The target is a DUF4189 domain-containing protein from Lysobacter.

Target sequence: MRRYRRRFFLFLLCASTQASGEGKCPEGYYQAPGPEQGVINCLPRSTSTDNTEPQDGGPRWASRWGAIAFDYGVSNVGLGIAVASSSKRRAKSAALADCRAKGGLDCRVNLIYDNQCAVVIAATGYSRAHGGATTEIAAQRGMELCKAEGFDNCQVYYKACSLPEQIQ

Starting antibody Fv, with the heavy chain (HC) and light chain (LC) each numbered sequentially: VH: QVQLVQSGAEVKKPGSSVKVSCKASGYTFTSHPISWVRQAPGQGLEWMGRINPNSGGTNYAQKFQGRVTITADKSTSTAYMELSSLRSEDTAVYYCARFNFSVYPEADKHYWGQGTTVTVSS VL: QSVLTQPPSASGTPGQRVTISCSGSSSNIDFLEVNWYQQLPGTAPKLLIYDSSNRPRGVPDRFSGSKSGTSASLAISGLQSEDEADYYCAAVDVSLEAYVFGGGIKLTVL

The two are predicted to dock like this:
């Protein structure tokens, strides 16, 4: 049961949805097709087993951060965005700077995320950021919440990923 | 800035109906759903349902389905909750609320009306 | 019973730390975020914590929230007599398409 279920299932998935690429994902991540043809994404599993040092000669990965800021002082001037930043602090600063450059008067970071994807769901009078392992998962969370709160025209307004970046 | 002002207290007989109003100001009325929540004496909060004032779409908690009707009048920026076939157990304070589950622009702002006491007694 | 479960009461003495729990499911707390409301006697509820861990402006930093799996917690450090109130957790439940409240917990400051 222990080896049969996981090994057989993973092998079957790899055989049916052929990904074209090289390199391995870090511990706690799995390989999935990217948002563009031929791009490999490393996506987190549901519970991360963190920071295990890889063996010599294997690929090494750096964490990447994203952030989404909203302007609370002016309506609908757009989002402050940072993706693929090297640190939480840099992502926060970049998202706030982007929001202010677009004319925001009271910019605040709403979501900071690492090694995962994020979306913004919007409807008339509604905006909310959600994180998730994939943009599809994040969008499912966000769309279900927006609909459950009674908004009729819920849509994905923005999506992005800040996934681990291979440094070796 | 945002205000929700409700109609005054009501005393009703069993079997009758009550209609509570909730006038909204300080924001675009059609931009957010309005919820109704009640609280019987000494009891907890009970979500009754909500309306999207833009579309008129409603959703009701199963407990109140068939007895509650929530409406909105765009021209007066007023939501209404009507509860029919009243029983003594419907004695409660009734609140309208604008919950803000959007994190943009005012995620930390949930607004409640002052409450309307409805007493059902013979 | 209630979709979200809270103990009916808790107590503490001034200066003490108190933790208030809320238990839900995969269709609410685990999937989405939890909000906390404080209700003083004779008043409408007031938002205390939003999105599981964020404090609204004007809420003291001795209030904090967290969640793990299907459970959420509200912690009050440096307990004060004005903290005597009812506390409710609340969340959207995607299966019911409804906003749901916990049963509430009466906090007594001794």
């Amino acid at each position: 049961m222990r080896r049969y279920r996981r090994r057989f299932f993973l092998f079957l998935l790899c055989a049916s949805t052929q990904a074209s690429g090289e390199g391995k994902c870090p511990e706690g991540y799995y390989q999935a097709p990217g948002p563009e043809q031929g791009v490999i994404n490393c996506l987190p599993r549901s519970t991360s087993t963190d920071n295990t040092e890889p063996q010599d000669g294997g690929p090494r990965w750096a964490s990447r951060w994203g952030a989404i800021a909203f302007d609370y002082g002016v309506s609908n001037v757009g989002l402050g965005i940072a993706v693929a930043s090297s640190s939480k602090r840099r992502a926060k600063s970049a998202a706030l700077a982007d929001c202010r450059a677009k004319g925001g008067l009271d910019c605040r970071v709403n979501l900071i995320y690492d090694n995962q994807c994020a979306v913004v769901i919007a409807a008339t009078g509604y905006s909310r950021a959600h994180g998730g392992a994939t943009t599809e998962i994040a969008a499912q969370r966000g769309m279900e919440l927006c609909k459950a709160e009674g908004f009729d025209n819920c849509q994905v307004y923005y999506k992005a990923c800040s996934l681990p970046e291979q440094i070796q | 800035q945002v205000q929700l002002v409700q109609s005054g207290a009501e005393v009703k007989k069993p079997g009758s109906s009550v209609k509570v109003s909730c006038k909204a100001s300080g924001y675009t009325f059609t931009s957010h759903p309005i919820s109704w929540v009640r609280q019987a004496p000494g009891q907890g909060l009970e979500w009754m349902g909500r309306i999207n004032p833009n579309s008129g779409g409603t959703n009701y908690a199963q407990k109140f389905q068939g007895r509650v009707t929530i409406t909105a009048d765009k021209s007066t920026s007023t939501a209404y909750m009507e509860l029919s076939s009243l029983r003594s157990e419907d004695t409660a304070v009734y609140y309208c609320a604008r919950f803000n589950f959007s994190v943009y622009p005012e995620a930390d702002k949930h607004y409640w009306g002052q409450g309307t006491t409805v007493t059902v007694s013979s | 019973q209630s979709v979200l479960t809270q103990p009916p009461s808790a107590s503490g003495t001034p200066g003490q730390r108190v933790t208030i729990s809320c238990s839900g499911s995969s269709s609410n707390i685990d999937f989405l975020e939890v909000n906390w409301y404080q209700q003083l006697p004779g008043t409408a509820p007031k938002l205390l914590i939003y999105d599981s861990s964020n404090r609204p402006r004007g809420v003291p930093d001795r209030f904090s929230g967290s969640k793990s799996g299907t459970s959420a917690s509200l912690a009050i450090s440096g307990l004060q007599s004005e903290d005597e109130a009812d506390y409710y957790c609340a969340a959207v439940d995607v299966s019911l398409e409804a906003y749901v409240f916990g049963g509430g917990i009466k906090l007594t400051v001794l």

Every structure and effect on binding described here is a computed estimate, presumably a sensible one, and none has been measured.

## Step 1: HC R50I

The substitution HC R50I is predicted to destabilize the complex severely. In CDR-H2, HC Arg50 hydrogen-bonds to the backbone of target Lys147, Ala148 and Glu149 and rests against Glu149 and Gly150. A target helix ends here, and its exposed carbonyls probably suit a long, positive hydrogen-bond donor. Isoleucine cannot fill that role, and the variant has no reliable pose. The starting design remains the template, the best design so far, on which the next substitution is made.

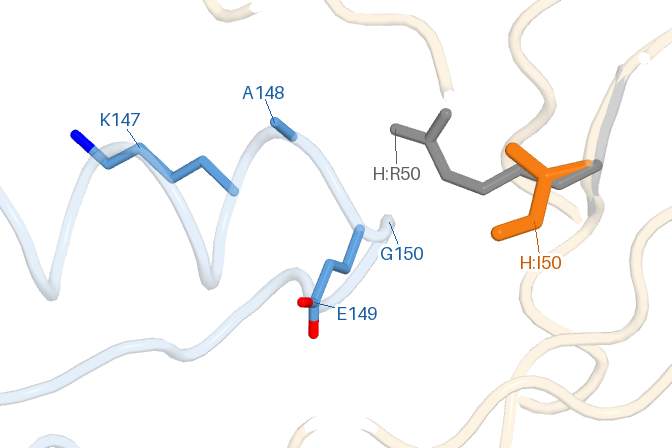
HC R50I is overlaid on the earlier pose, with the old side chain gray, the new one orange, and target Lys147, Ala148, Glu149 and Gly150 blue. Dashes in these pictures mark polar contacts in a single prediction; only those that persist from model to model count as bonds in the text.

## Step 2: HC Y104N

HC Y104N is disfavored by the calculation and is set aside. In this template, HC Tyr104 of CDR-H3 only grazes target Tyr72. The asparagine variant cannot be placed with confidence, so the contacts leave the loss unexplained.

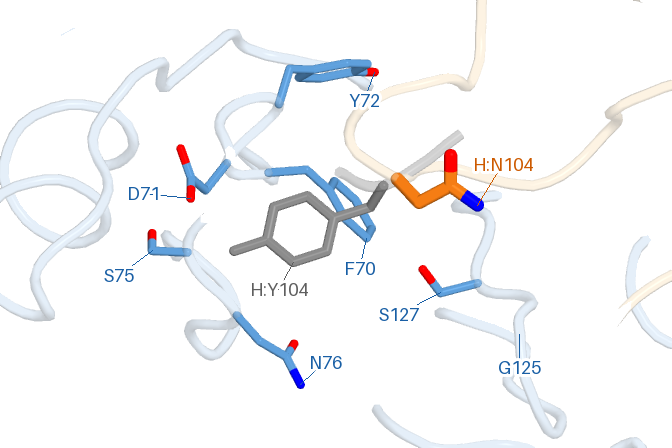
HC Y104N is shown with target residues including Phe70, Tyr72, Asn76 and Ser127.

## Step 3: LC E97K

LC E97K brings a predicted gain and enters the template. Neither glutamate nor lysine makes a persistent target contact from this CDR-L3 position. Reversing the charge may improve longer-range electrostatics near target Glu144, although no direct interaction accounts for the result.

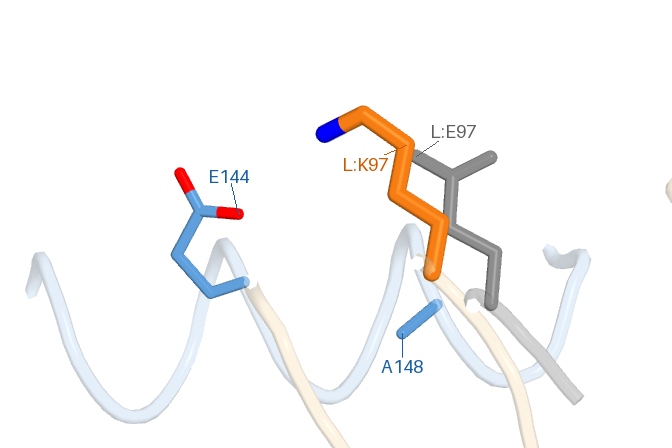
LC E97K is shown with target Glu144 and Ala148.

## Step 4: HC S102N

The calculation is essentially indifferent to HC S102N. Both residues lie against target Tyr126 from CDR-H3, and asparagine also hydrogen-bonds to the backbone of target Gly125. That bond may only repay the cost of removing water from the amide. Serine stays.

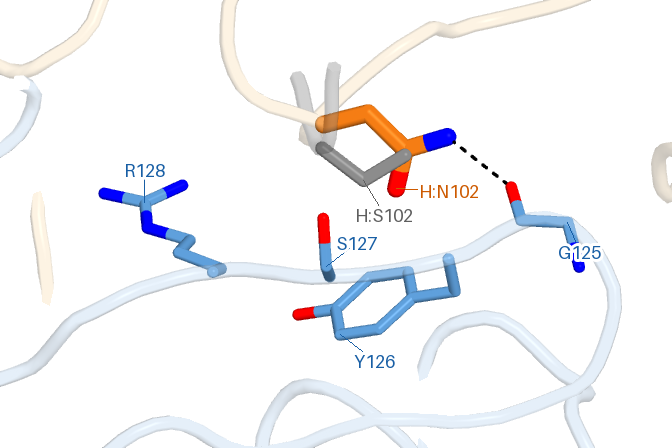
HC S102N appears beside target Gly125, Tyr126, Ser127 and Arg128.

## Step 5: HC P105L

HC P105L leaves predicted stability about the same. The CDR-H3 proline brushes target Tyr72, whereas leucine finds no lasting partner. Elsewhere, HC His32 gains contact with target Phe151, without a net benefit. The template keeps proline.

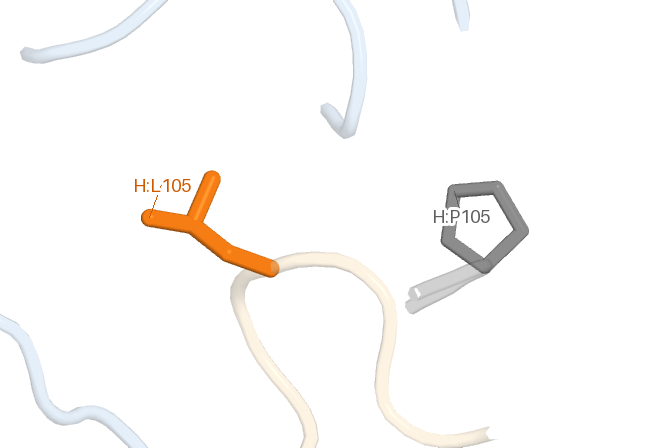
HC P105L is shown with the old binder overlaid on the new pose and no target residue near enough to draw.

## Step 6: HC S31G

HC S31G is neutral in the calculation and is not adopted. Serine and glycine alike skim target Thr124, Gly125 and Phe151 from CDR-H1, which suggests that the hydroxyl contributes little.

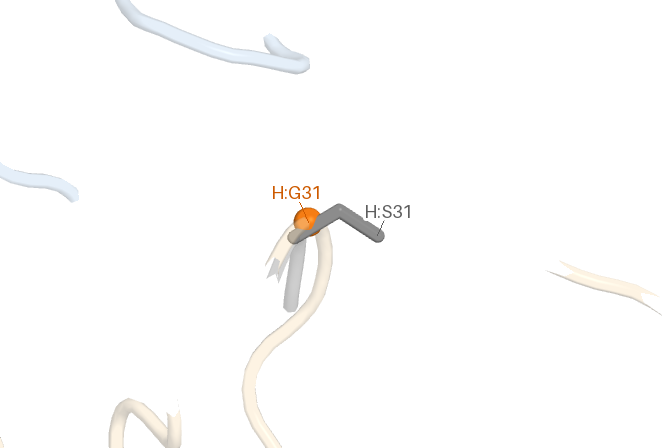
HC S31G is shown with no target residue in drawing range.

## Step 7: LC V94N

A predicted loss follows from LC V94N. The CDR-L3 valine lightly touches target Glu144, and asparagine forms a hydrogen bond to it. HC Tyr104 also gains packing against target Phe70 and Asp71. Added contacts are thus no guarantee of improvement, and here the amide may cost more to desolvate than its bond returns. Valine is retained.

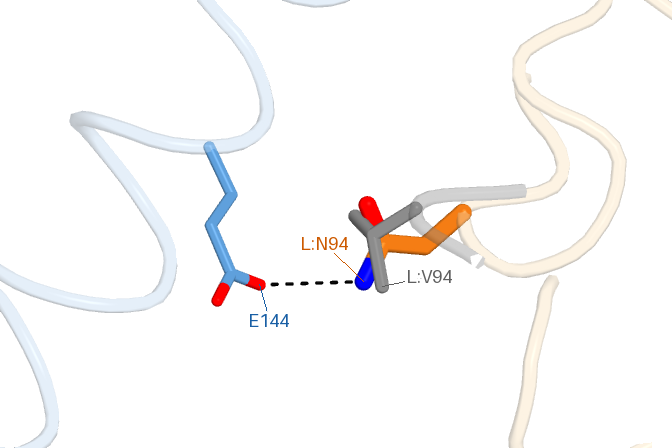
LC V94N appears beside target Glu144.

## Step 8: LC E33D

LC E33D makes no appreciable difference to the prediction. In CDR-L1, LC Glu33 forms a salt bridge with target Arg141. Aspartate, one methylene shorter, gives up that bridge and just reaches target Arg128. The bridge appears dispensable, at least while a negative charge remains near these arginines. The template keeps glutamate.

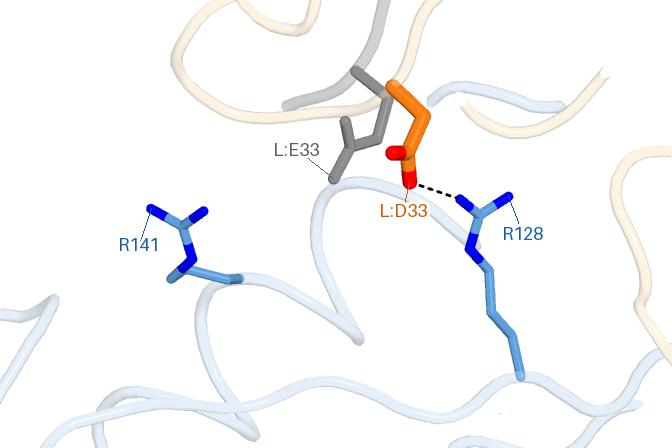
LC E33D is shown with target Arg128 and Arg141.

## Step 9: LC D51W

The calculation strongly disfavors LC D51W. LC Asp51, in CDR-L2, forms a salt bridge with target Arg128, while tryptophan instead lies against target Asn110 and Arg128. New contacts also join HC Tyr104 to target Phe70 and HC Ala107 to target Tyr72. This packing apparently cannot replace the charge pair, and the bulky indole may itself fit poorly. Aspartate stays.

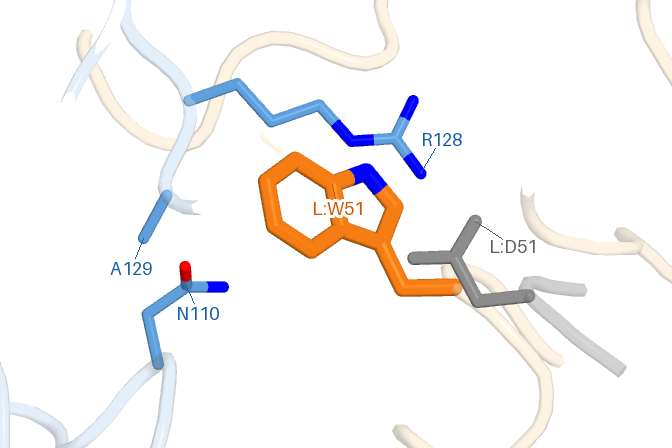
LC D51W is shown with target Asn110, Arg128 and Ala129.

## Step 10: LC V92T

LC V92T is predicted to stabilize the complex and joins LC E97K in the template. Valine in CDR-L3 packs against target Leu145. Threonine preserves that contact, extends it to target Ala148 and Glu149, and hydrogen-bonds to Glu149. Further contacts form between HC Phe101 and target Phe151, HC Ala107 and target Tyr72, and LC Phe31 and target Leu145. Because threonine has nearly the shape of valine, it probably supplies a partner for the carboxylate without sacrificing fit.

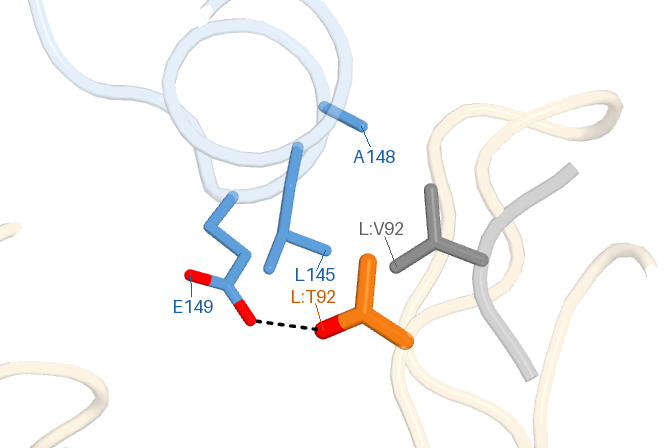
LC V92T appears beside target Leu145, Ala148 and Glu149.

## Step 11: HC N52Y

HC N52Y gives a predicted loss. HC Asn52, in CDR-H2, hydrogen-bonds to target Asp152 and the Gly150 backbone. Tyrosine bonds instead to the backbone of target Thr124 and covers Gly150, Phe151 and Asp152. Although HC Arg50 gains a bond to the target Glu149 backbone, HC Pro33 loses its packing against target Gly150, as does LC Phe31 against target Glu144 and Leu145. The ring may be too large to leave the interface undisturbed, and asparagine is kept.

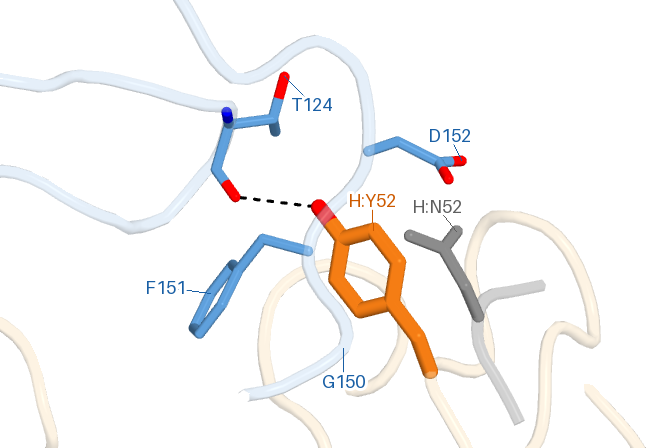
HC N52Y is shown with target Thr124, Gly150, Phe151 and Asp152.

## Step 12: HC R50K

HC R50K is heavily disfavored by the calculation. Lysine keeps the charge, the bond to the target Ala148 backbone and the contact with Glu149, but loses Gly150. The packing gained by HC Phe101, HC Ala107 and LC Phe31 in step 10 also disappears. Charge alone seems insufficient, and the broad, flat guanidinium group probably helps seat the antibody. Arginine remains.

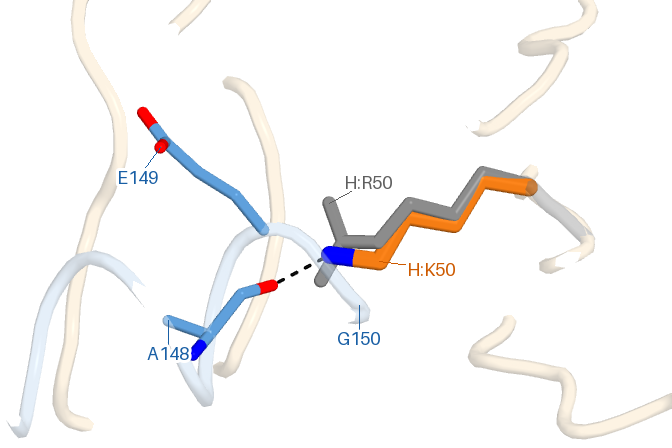
HC R50K is shown with target Ala148, Glu149 and Gly150, the old binder overlaid on the new pose.

## Step 13: HC Y104G

HC Y104G is favored by the calculation and is carried forward. In the current template, HC Tyr104 lies against target Phe70, Asn76 and Ser127 and hydrogen-bonds to Asn76. Glycine only grazes target Asp71 and Tyr72, but its neighbors rearrange. HC Pro105 settles onto target Tyr72 and Gly73, and HC Phe101 trades target Phe151 for Tyr126. Contacts from HC Val103 to target Asn110 and from LC Phe31 to target Glu144 are lost.

Asparagine was disfavored here on an earlier template, so simply removing the ring is an unlikely explanation. Glycine's backbone freedom may let CDR-H3 fit the surface better.

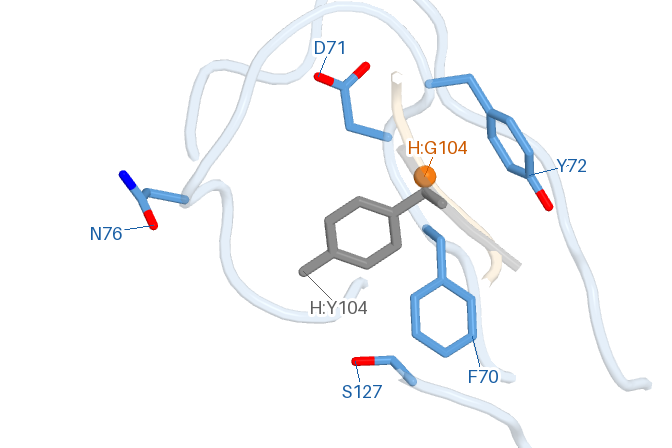
HC Y104G is shown with target Phe70, Asp71, Tyr72, Asn76 and Ser127.

## Step 14: HC R50I

On the updated template, HC R50I again produces a large predicted loss and is rejected. Isoleucine lacks arginine's bond to the target Ala148 backbone and scarcely reaches Ala148, Glu149 and Gly150. HC Phe101 loses target Tyr126, while LC Phe31 loses its backbone bond to target Arg141 and its contact with Leu145. These changes in both chains support an anchoring role for HC Arg50.

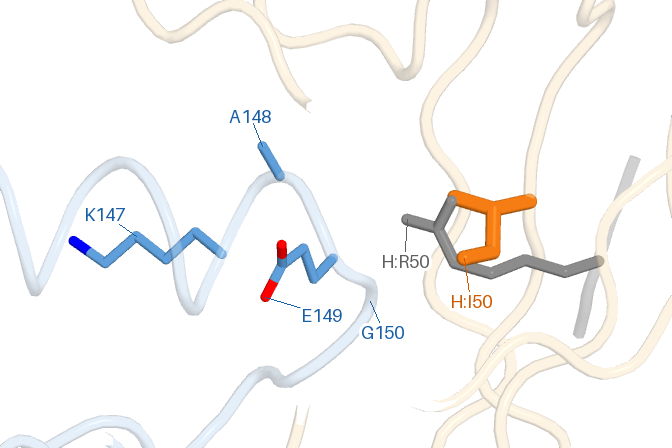
HC R50I appears beside target Lys147, Ala148, Glu149 and Gly150.

## Step 15: LC D30Q

With LC D30Q, predicted stability is about level. This CDR-L1 position exchanges a marginal contact with target Arg141 for one with target Gln37. HC Asn52 loses its bond to target Asp152, and LC Phe31 loses its bond and packing with target Arg141. The contacts do not explain why this costs so little. The template is unchanged.

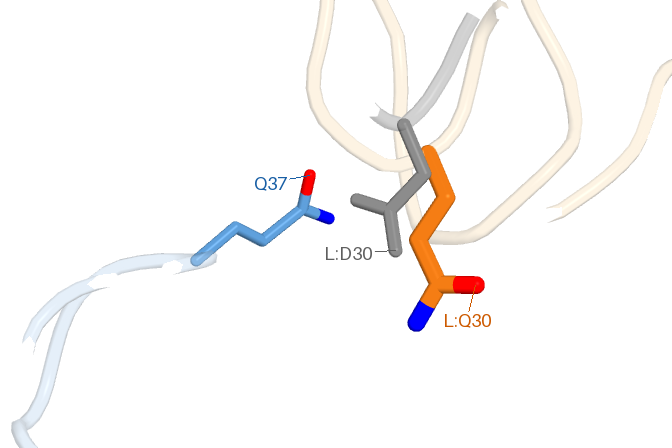
LC D30Q is shown with target Gln37.

## Step 16: HC N52D

HC N52D yields neither a predicted gain nor a loss. Aspartate replaces asparagine's bonds to target Gly150 and Asp152 with one to the Asp152 backbone, and brings like charges together. HC Ser55 gains packing against target Asp152, while HC Pro105 loses target Val74. Target Arg7 pairs with HC Glu106 but also approaches the positive HC Arg98. These effects may cancel, and the comparison with tyrosine suggests that size matters more than charge here. Asparagine stays.

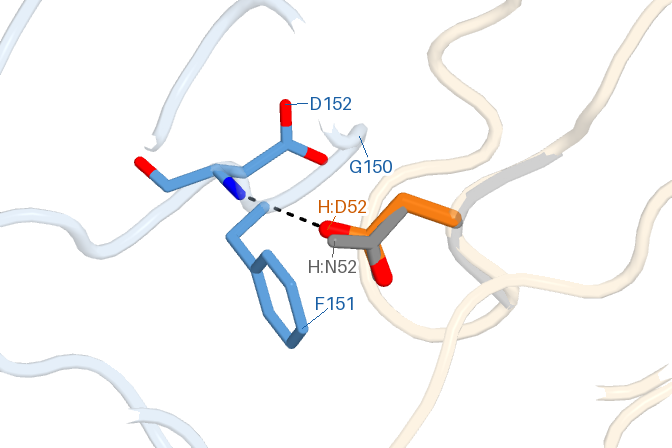
HC N52D is shown with target Gly150, Phe151 and Asp152, the old binder overlaid on the new pose.

## The design and its interface

The best design of the series is LC E97K + LC V92T + HC Y104G. The calculation strongly favors it over the start and models its interface with confidence.

Final sequence: VH: QVQLVQSGAEVKKPGSSVKVSCKASGYTFTSHPISWVRQAPGQGLEWMGRINPNSGGTNYAQKFQGRVTITADKSTSTAYMELSSLRSEDTAVYYCARFNFSVGPEADKHYWGQGTTVTVSS VL: QSVLTQPPSASGTPGQRVTISCSGSSSNIDFLEVNWYQQLPGTAPKLLIYDSSNRPRGVPDRFSGSKSGTSASLAISGLQSEDEADYYCAATDVSLKAYVFGGGIKLTVL

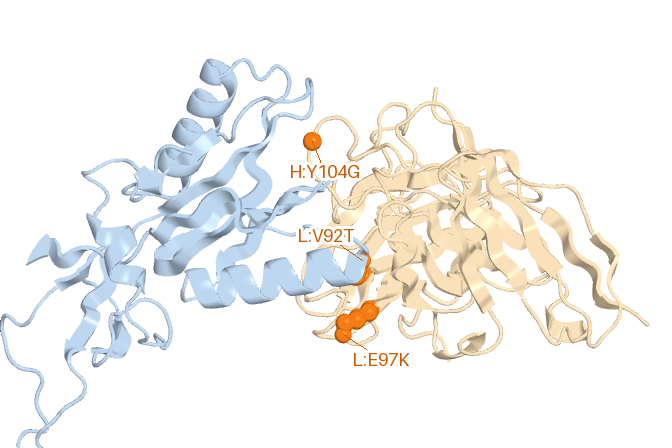
The whole final complex is shown with the target pale blue, the binder pale orange and the side chains that differ from the start as orange spheres.

The predictions favor two charged anchors: HC Arg50 at the helix end around target Ala148 to Gly150, and LC Asp51 opposite target Arg128. Along the helix, they favor packing around target Leu145 by LC Phe31, Leu32, Thr92 and Val94, with the threonine hydroxyl serving target Glu149. LC position 97 prefers lysine to glutamate, and HC position 52 suits a compact polar residue beside target Asp152.

In CDR-H3, HC Phe101, Ser102 and Val103 follow the target strand from Tyr126 to Arg128, and glycine is preferred at HC position 104, where its neighbors rest on target Tyr72. The predictions argue against isoleucine or even lysine at HC 50, large aromatics at LC 51 or HC 52, and asparagine at LC 94 or HC 104. They favor an added hydrogen bond where it accompanies good packing, and give little reason to add contacts for their own sake.